The starting design is a 69-residue minibinder directed at a bacterial ferredoxin.

Target sequence: MPKLNFATSGKVLEVPENSNILRMSLRFDGELPNRCGGGVCGSCVCKIEEGTVDHIKVQERRKLGEEWLSKGYRLGCQAFINDEDVTISWNEEVTEEVKKRKLDHPKKKVTTTP

Starting design: DEELAYEILEYAHDQIMKVIAIEAKKRNLRKGDILPINITFDGVKYRFTFTIEKDGGPPYMFESMIRIN

Co-folded model of the target and the binder:
């Protein structure tokens, strides 16, 4: 099983292939910051220090932009472990900068449940 | 149509977060439970499914969306 190293908190997990990074953090106390879990808020941004994860998603391109993606950052809620060991880190200053990034899109009518 | 699902989540982020929180509390959902909600976007109805990852609050991880009309 690949190892997922949460370097900032000092936790190392053995995880199944195709595990979601944020989900593993939540279930096993990896301490990755988070809020929405949906690729929108940016709270779970982390840097891939070692190893590779799955492909970059469209919502990551929108929230992170080339600025952060080119430096190896991903959203932990959108990134999945492949078959190799991965090390991630995060820091408060980057997280707060990413959270501040506004997404522009036209208003559309949205309603939930009757 | 995964790209559309995330566009909807972006456009209505705050509304969706509030609705999930209200429904999860009303149904007494716990960590690991699945919550379906219906969302109408641009006149089309969709059924979104989320996993509750923590008791009493977010995150709410998106699982799937299907069109239902």
């Amino acid at each position: 099983m690949p190892k997922l190293n949460f370097a900032t908190s000092g936790k190392v997990l053995e995880v199944p292939e195709n595990s979601n990074i944020l989900r593993m953090s939540l279930r096993f106390d990896g301490e990755l910051p988070n809020r929405c879990g949906g690729g929108v808020c940016g709270s779970c941004v982390c840097k891939i220090e070692e190893g590779t994860v799955d492909h970059i998603k469209v919502q990551e391109r929108r929230k992170l932009g080339e600025e952060w993606l080119s430096k190896g950052y991903r959203l932990g809620c959108q990134a999945f472990i492949n078959d190799e060991d991965v090390t991630i880190s995060w820091n408060e200053e980057v997280t707060e900068e990413v959270k501040k990034r506004k997404l522009d899109h036209p208003k559309k009518k949205v309603t939930t449940t009757p | 149509d995964e790209e559309l699902a995330y566009e909807i989540l972006e456009y209505a982020h705050d509304q969706i977060m509030k609705v999930i929180a209200i429904e999860a509390k009303k149904r007494n959902l716990r960590k690991g439970d699945i919550l379906p909600i219906n969302i109408t976007f641009d006149g089309v109805k969709y059924r979104f499914t989320f996993t509750i990852e923590k008791d009493g609050g977010p995150p709410y991880m998106f699982e799937s969306m299907i069109r239902i009309n």

The binder's first helix lies across the target's Arg35, Cys36 and Val40 and reaches its tail around His105. The binder's first strand pairs backbone to backbone with target Thr111 and Thr113, while binder Glu53 and Glu63 face a target helix carrying Arg23. All structures and binding outcomes here are computed, not measured. Each round tries one change on the incumbent, the best design so far.

## Round 1: position 59

Q: Is the binder predicted to be weaker or stronger after changing proline 59 to tyrosine?

A: Much weaker. This loop proline rests on target Leu26 and Asn34, whereas tyrosine leaves Leu26 and only grazes Asn34 and Arg35. Proline's compact, rigid ring probably helps seat the loop.

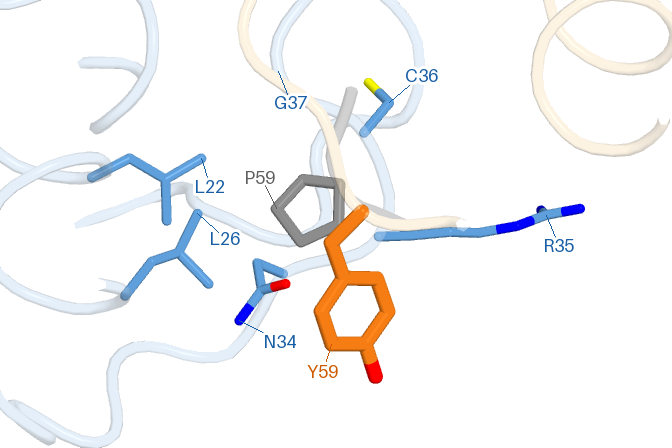
Proline 59 to tyrosine near target Leu26, Asn34 and Arg35, with the old side chain gray, the new one orange and target residues blue. These views use one predicted model apiece and draw its polar contacts as dashes; the description keeps to bonds found in a majority of the models.

## Round 2: position 63

Q: Is glutamate 63 to glutamine a predicted upgrade for binding?

A: No, it's a downgrade. Glutamate, on the third strand, forms a salt bridge with target Arg23. Glutamine, similar in size but neutral, finds no lasting contact, suggesting that the charge matters.

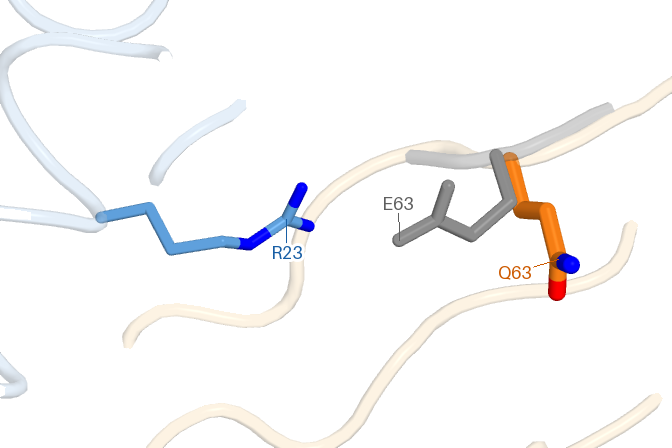
Glutamate 63 to glutamine beside target Arg23.

## Round 3: position 53

Q: How would glutamate 53 to lysine alter modelled engagement with the target?

A: It weakens it sharply. This loop glutamate lies against target Leu26 and forms salt bridges with target Arg23 and Arg27. The lysine variant cannot be placed reliably, plausibly because like charges now repel.

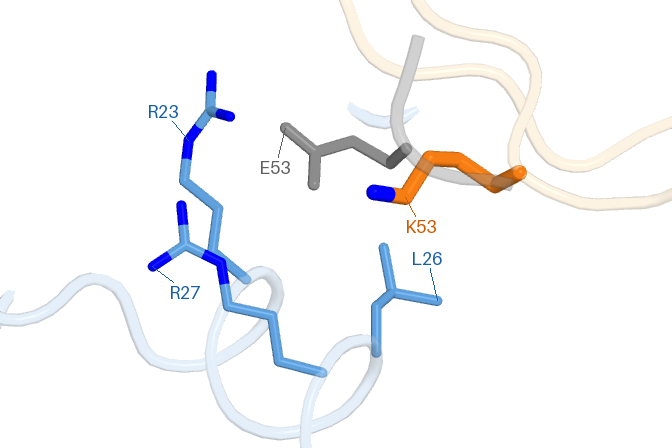
Glutamate 53 to lysine near target Arg23, Leu26 and Arg27.

## Round 4: position 11

Q: Gain, loss or no change in predicted binding from tyrosine 11 to glutamine?

A: Gain, and this becomes the incumbent. Tyrosine, on the first helix, leans on target His105 and Lys108. Glutamine keeps only His105, while binder Asp42 now reaches Lys108. A smaller polar side chain may accommodate the target's tail better.

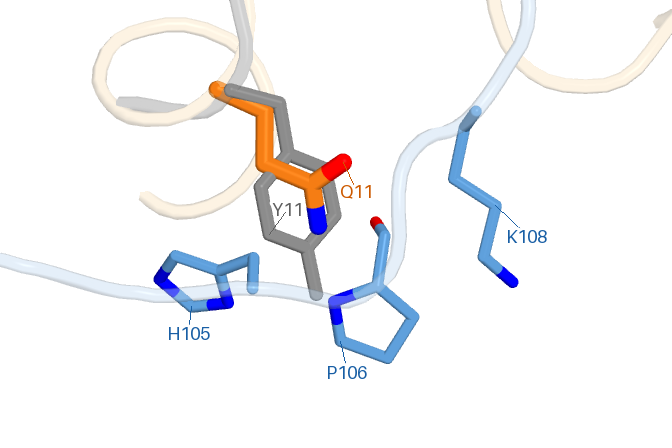
Tyrosine 11 to glutamine near target His105, Pro106 and Lys108.

## Round 5: position 13

Q: Does histidine 13 to glutamate make the modelled binding weaker or stronger?

A: Neither, so histidine stays. From the first helix, it hydrogen-bonds to target Arg35 and touches Cys36 and Val40. Glutamate makes a salt bridge with Arg35 and keeps Cys36, but loses Val40, while binder Glu10 loses its bridge to target Arg62. These effects may cancel.

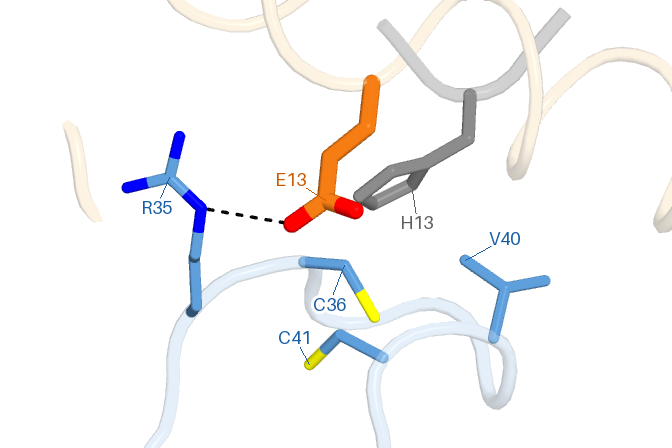
Histidine 13 to glutamate near target Arg35, Cys36 and Val40.

## Round 6: position 10

Q: Is glutamate 10 to aspartate expected to improve on the incumbent's binding?

A: No, it's a step down. Both acids link the first helix to target Arg62 and hydrogen-bond to His105. The shorter aspartate, however, trades packing against target Leu103 and His105 for Val40, so reach appears to count.

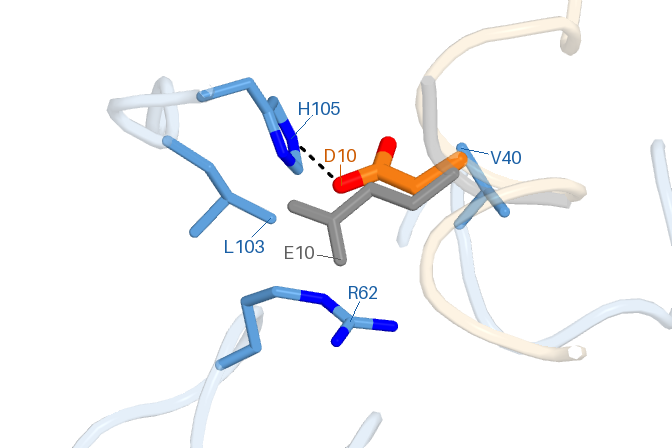
Glutamate 10 to aspartate among target Val40, Arg62, Leu103 and His105.

## Round 7: position 27

Q: What does changing the binder's arginine 27 to lysine do to predicted engagement?

A: It weakens it greatly. This helix arginine only brushes target Pro114, and lysine holds no contact. Binder Tyr60 also slips off target Cys36 and Gly38, but the contacts do not explain so large a drop.

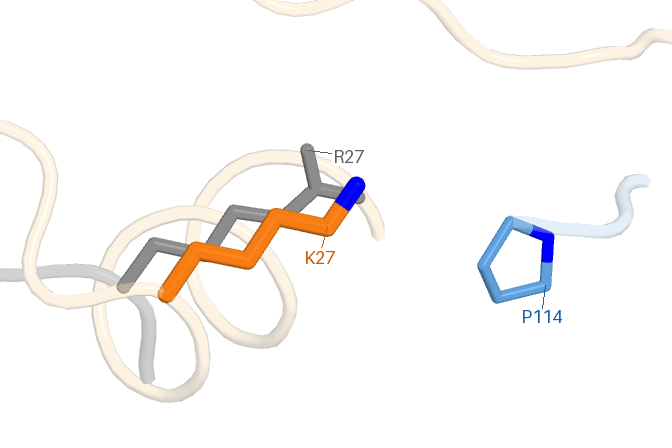
Binder arginine 27 to lysine near target Pro114.

## Round 8: position 59

Q: Does proline 59 to glutamate bring a computed gain, loss or no change in binding?

A: Loss. Glutamate gains a salt bridge with target Arg35 but gives up proline's contact with Leu26, and binder Glu53 loses its bridge to target Arg23. As with tyrosine, removing proline may unsettle the loop.

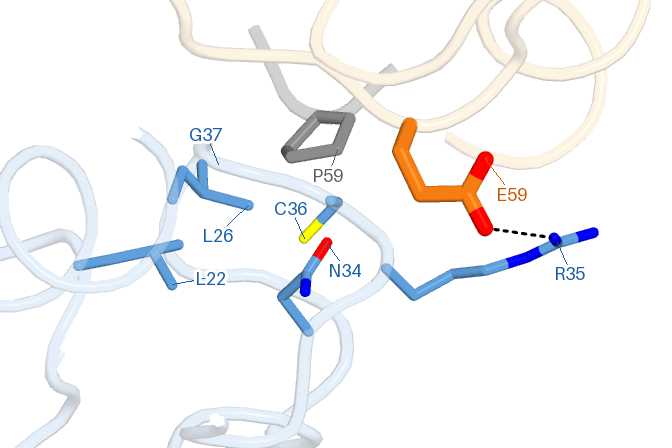
Proline 59 to glutamate near target Leu26, Asn34 and Arg35.

## Round 9: position 9

Q: Weaker or stronger, by prediction: the binder with leucine 9 to tyrosine?

A: Far weaker. Leucine, on the first helix, skims target Gly38 and Val40, and tyrosine presses against both. Binder His13 and Tyr60 lose target Cys36, however, so the bulkier ring may displace useful contacts nearby.

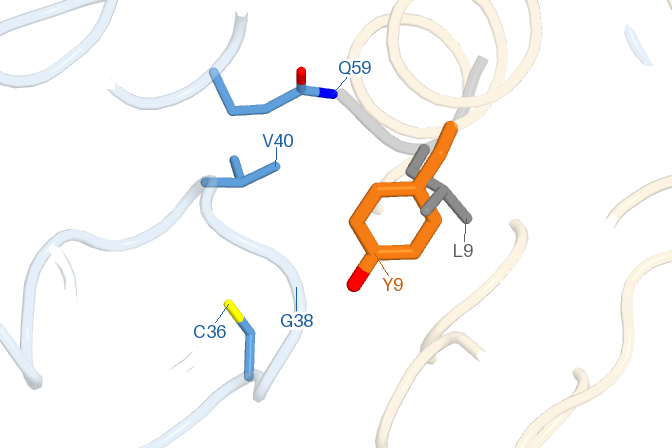
Leucine 9 to tyrosine near target Cys36, Gly38 and Val40.

## Round 10: position 17

Q: Is methionine 17 to phenylalanine an upgrade in modelled binding?

A: Yes, and it joins Gln11 in the new incumbent. Methionine, on the first helix, touches target Arg35 and Cys36. Phenylalanine keeps only Arg35, while binder Tyr6 gains target Gly38 and Val40. An aromatic face can sit well against arginine's flat, charged end, which may account for the gain.

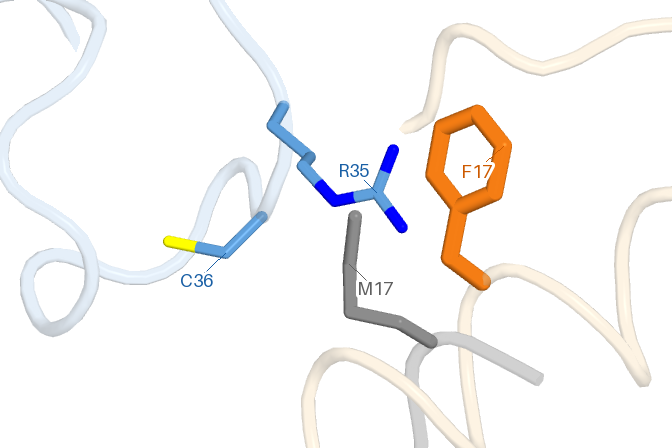
Methionine 17 to phenylalanine beside target Arg35 and Cys36.

## Round 11: position 40

Q: How is threonine 40 to tyrosine expected to affect engagement?

A: It weakens it severely. Threonine's backbone hydrogen-bonds to target Thr111, and the tyrosine variant has no dependable modelled position. Branched threonine favors strands and may support this pairing, though a backbone contact alone cannot explain the loss.

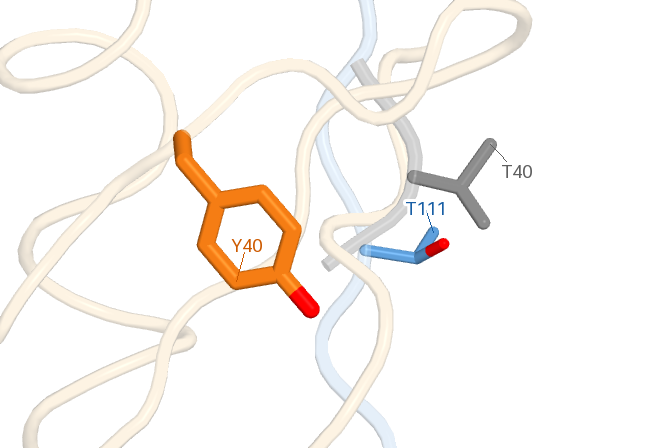
Threonine 40 to tyrosine near target Thr111, with the variant laid onto the earlier design's pose.

## Round 12: position 10

Q: Gain, loss or no change in predicted binding from glutamate 10 to phenylalanine?

A: A large loss. Glutamate now touches target Val40, Leu103 and His105, hydrogen-bonding to the histidine. Phenylalanine lies against Arg62 and Leu103 but cannot make that bond. Together with the aspartate result, this suggests that both length and a polar tip matter.

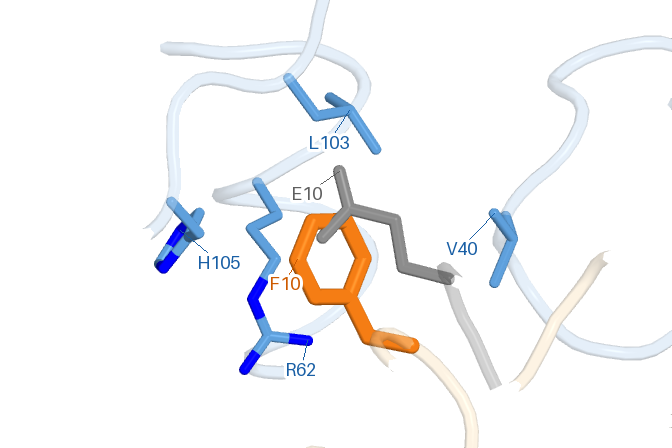
Glutamate 10 to phenylalanine among target Val40, Arg62, Leu103 and His105.

## Round 13: position 16

Q: Is computed binding weaker or stronger with isoleucine 16 to asparagine?

A: Much weaker. Isoleucine, on the first helix, hardly meets target Thr112. Asparagine hydrogen-bonds to it, but binder Tyr6 and Leu9 lose target Val40. The hydrophobic isoleucine may support the binder's own core, holding the helix in place.

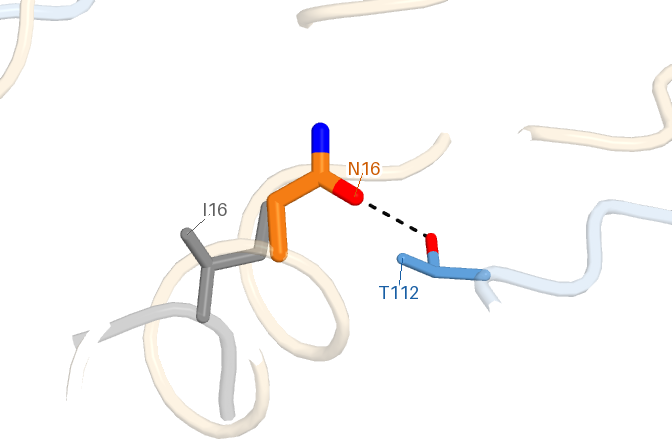
Isoleucine 16 to asparagine beside target Thr112.

## Round 14: position 60

Q: Is tyrosine 60 to methionine a predicted upgrade over the incumbent?

A: No, it's a downgrade. This third-strand tyrosine only grazes target Arg35, Cys36 and Gly37, while methionine settles against Cys36. The contacts leave the decline unexplained.

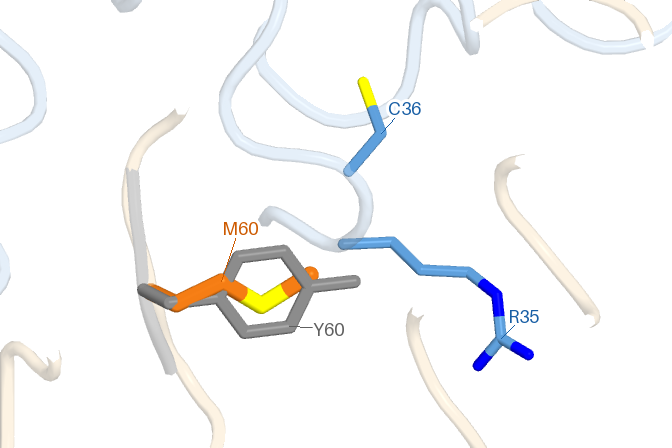
Tyrosine 60 to methionine near target Arg35 and Cys36.

## Round 15: position 53

Q: How would glutamate 53 to arginine alter modelled engagement?

A: It weakens it drastically. Glutamate pairs with target Arg23 and Arg27, whereas the arginine variant, like the lysine one, finds no reliable placement. Positive charge seems unsuited to this basic patch.

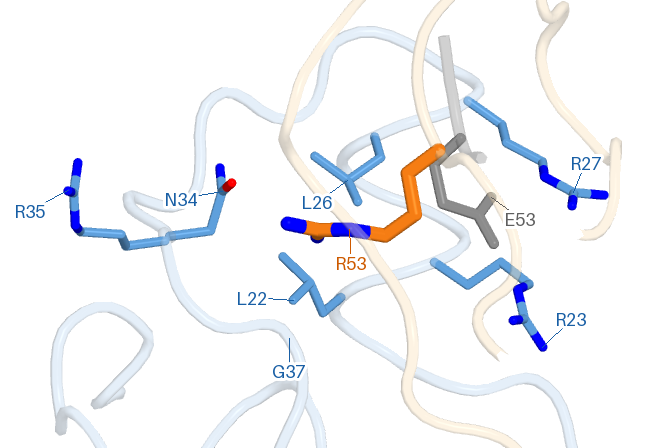
Glutamate 53 to arginine near target Arg23, Leu26 and Arg27, with the variant laid onto the earlier design's pose.

## Round 16: position 7

Q: Is a binding gain, loss or no change expected from glutamate 7 to lysine?

A: Essentially no change, so glutamate stays. It touches target His105 from the first helix, and lysine makes no persistent contact. Even charge reversal is tolerated, suggesting that this contact contributes little.

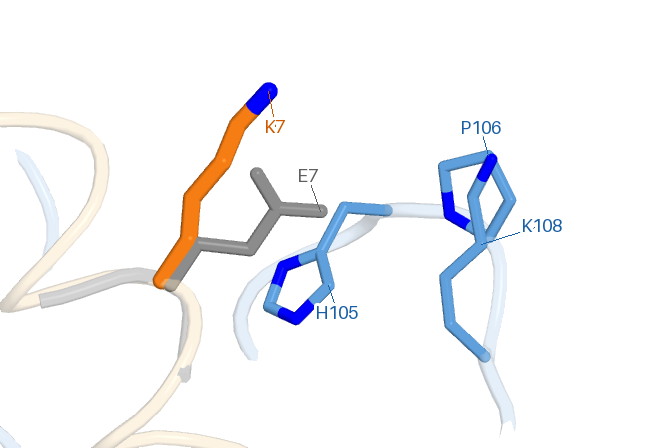
Glutamate 7 to lysine near target His105, Pro106 and Lys108.

## Round 17: position 41

Q: Weaker or stronger, by prediction: the binder with phenylalanine 41 to tyrosine?

A: Neither, and phenylalanine stays. Both rings sit on the first strand against target Lys108 and Val110. Binder Gln11 loses a hydrogen bond to Lys108's backbone, but the added hydroxyl seems to matter little overall.

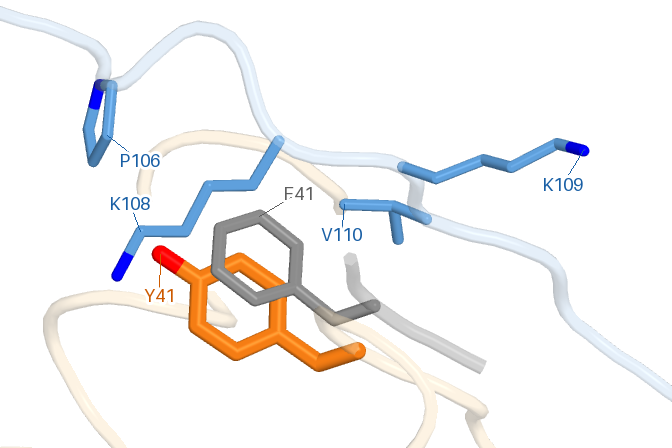
Phenylalanine 41 to tyrosine beside target Lys108 and Val110.

## What the target favors

The best design carries tyrosine 11 to glutamine and methionine 17 to phenylalanine. Its predicted binding is far better than the start's, and its interface is modelled with confidence.

Final design: DEELAYEILEQAHDQIFKVIAIEAKKRNLRKGDILPINITFDGVKYRFTFTIEKDGGPPYMFESMIRIN

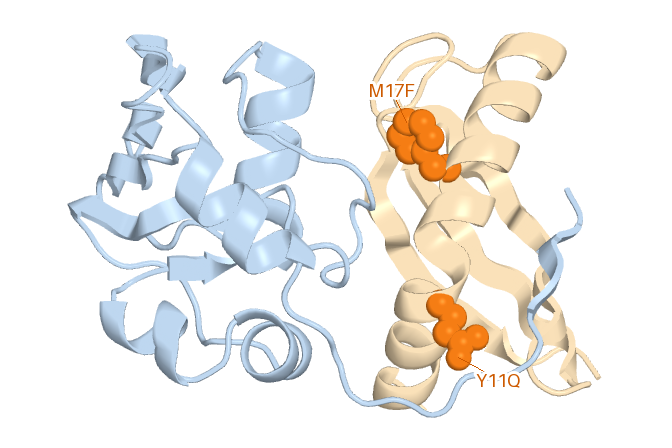
The final complex, with the target pale blue, the binder pale orange and the side chains that differ from the start as orange spheres.

The predictions favor acidic binder residues at 53 and 63, facing target Arg23 and, for 53, Arg27, with proline at 59 against target Leu26. Along the binder's helix, they favor a long acid at 10 reaching target His105, glutamine at 11 near the Lys108 backbone, and phenylalanine at 17 against Arg35. The binder's first strand pairs with the target's tail, preferring threonine to tyrosine at 40 and accepting either tested ring at 41.

They disfavor positive charge at binder position 53, a bulky ring at 9 or 10, and polar asparagine at 16. They also favor keeping binder Arg27 and Tyr60, although neither touches the target much. Binder positions 7 and 13 tolerate the substitutions tried, and an added salt bridge or hydrogen bond does not by itself improve predicted binding.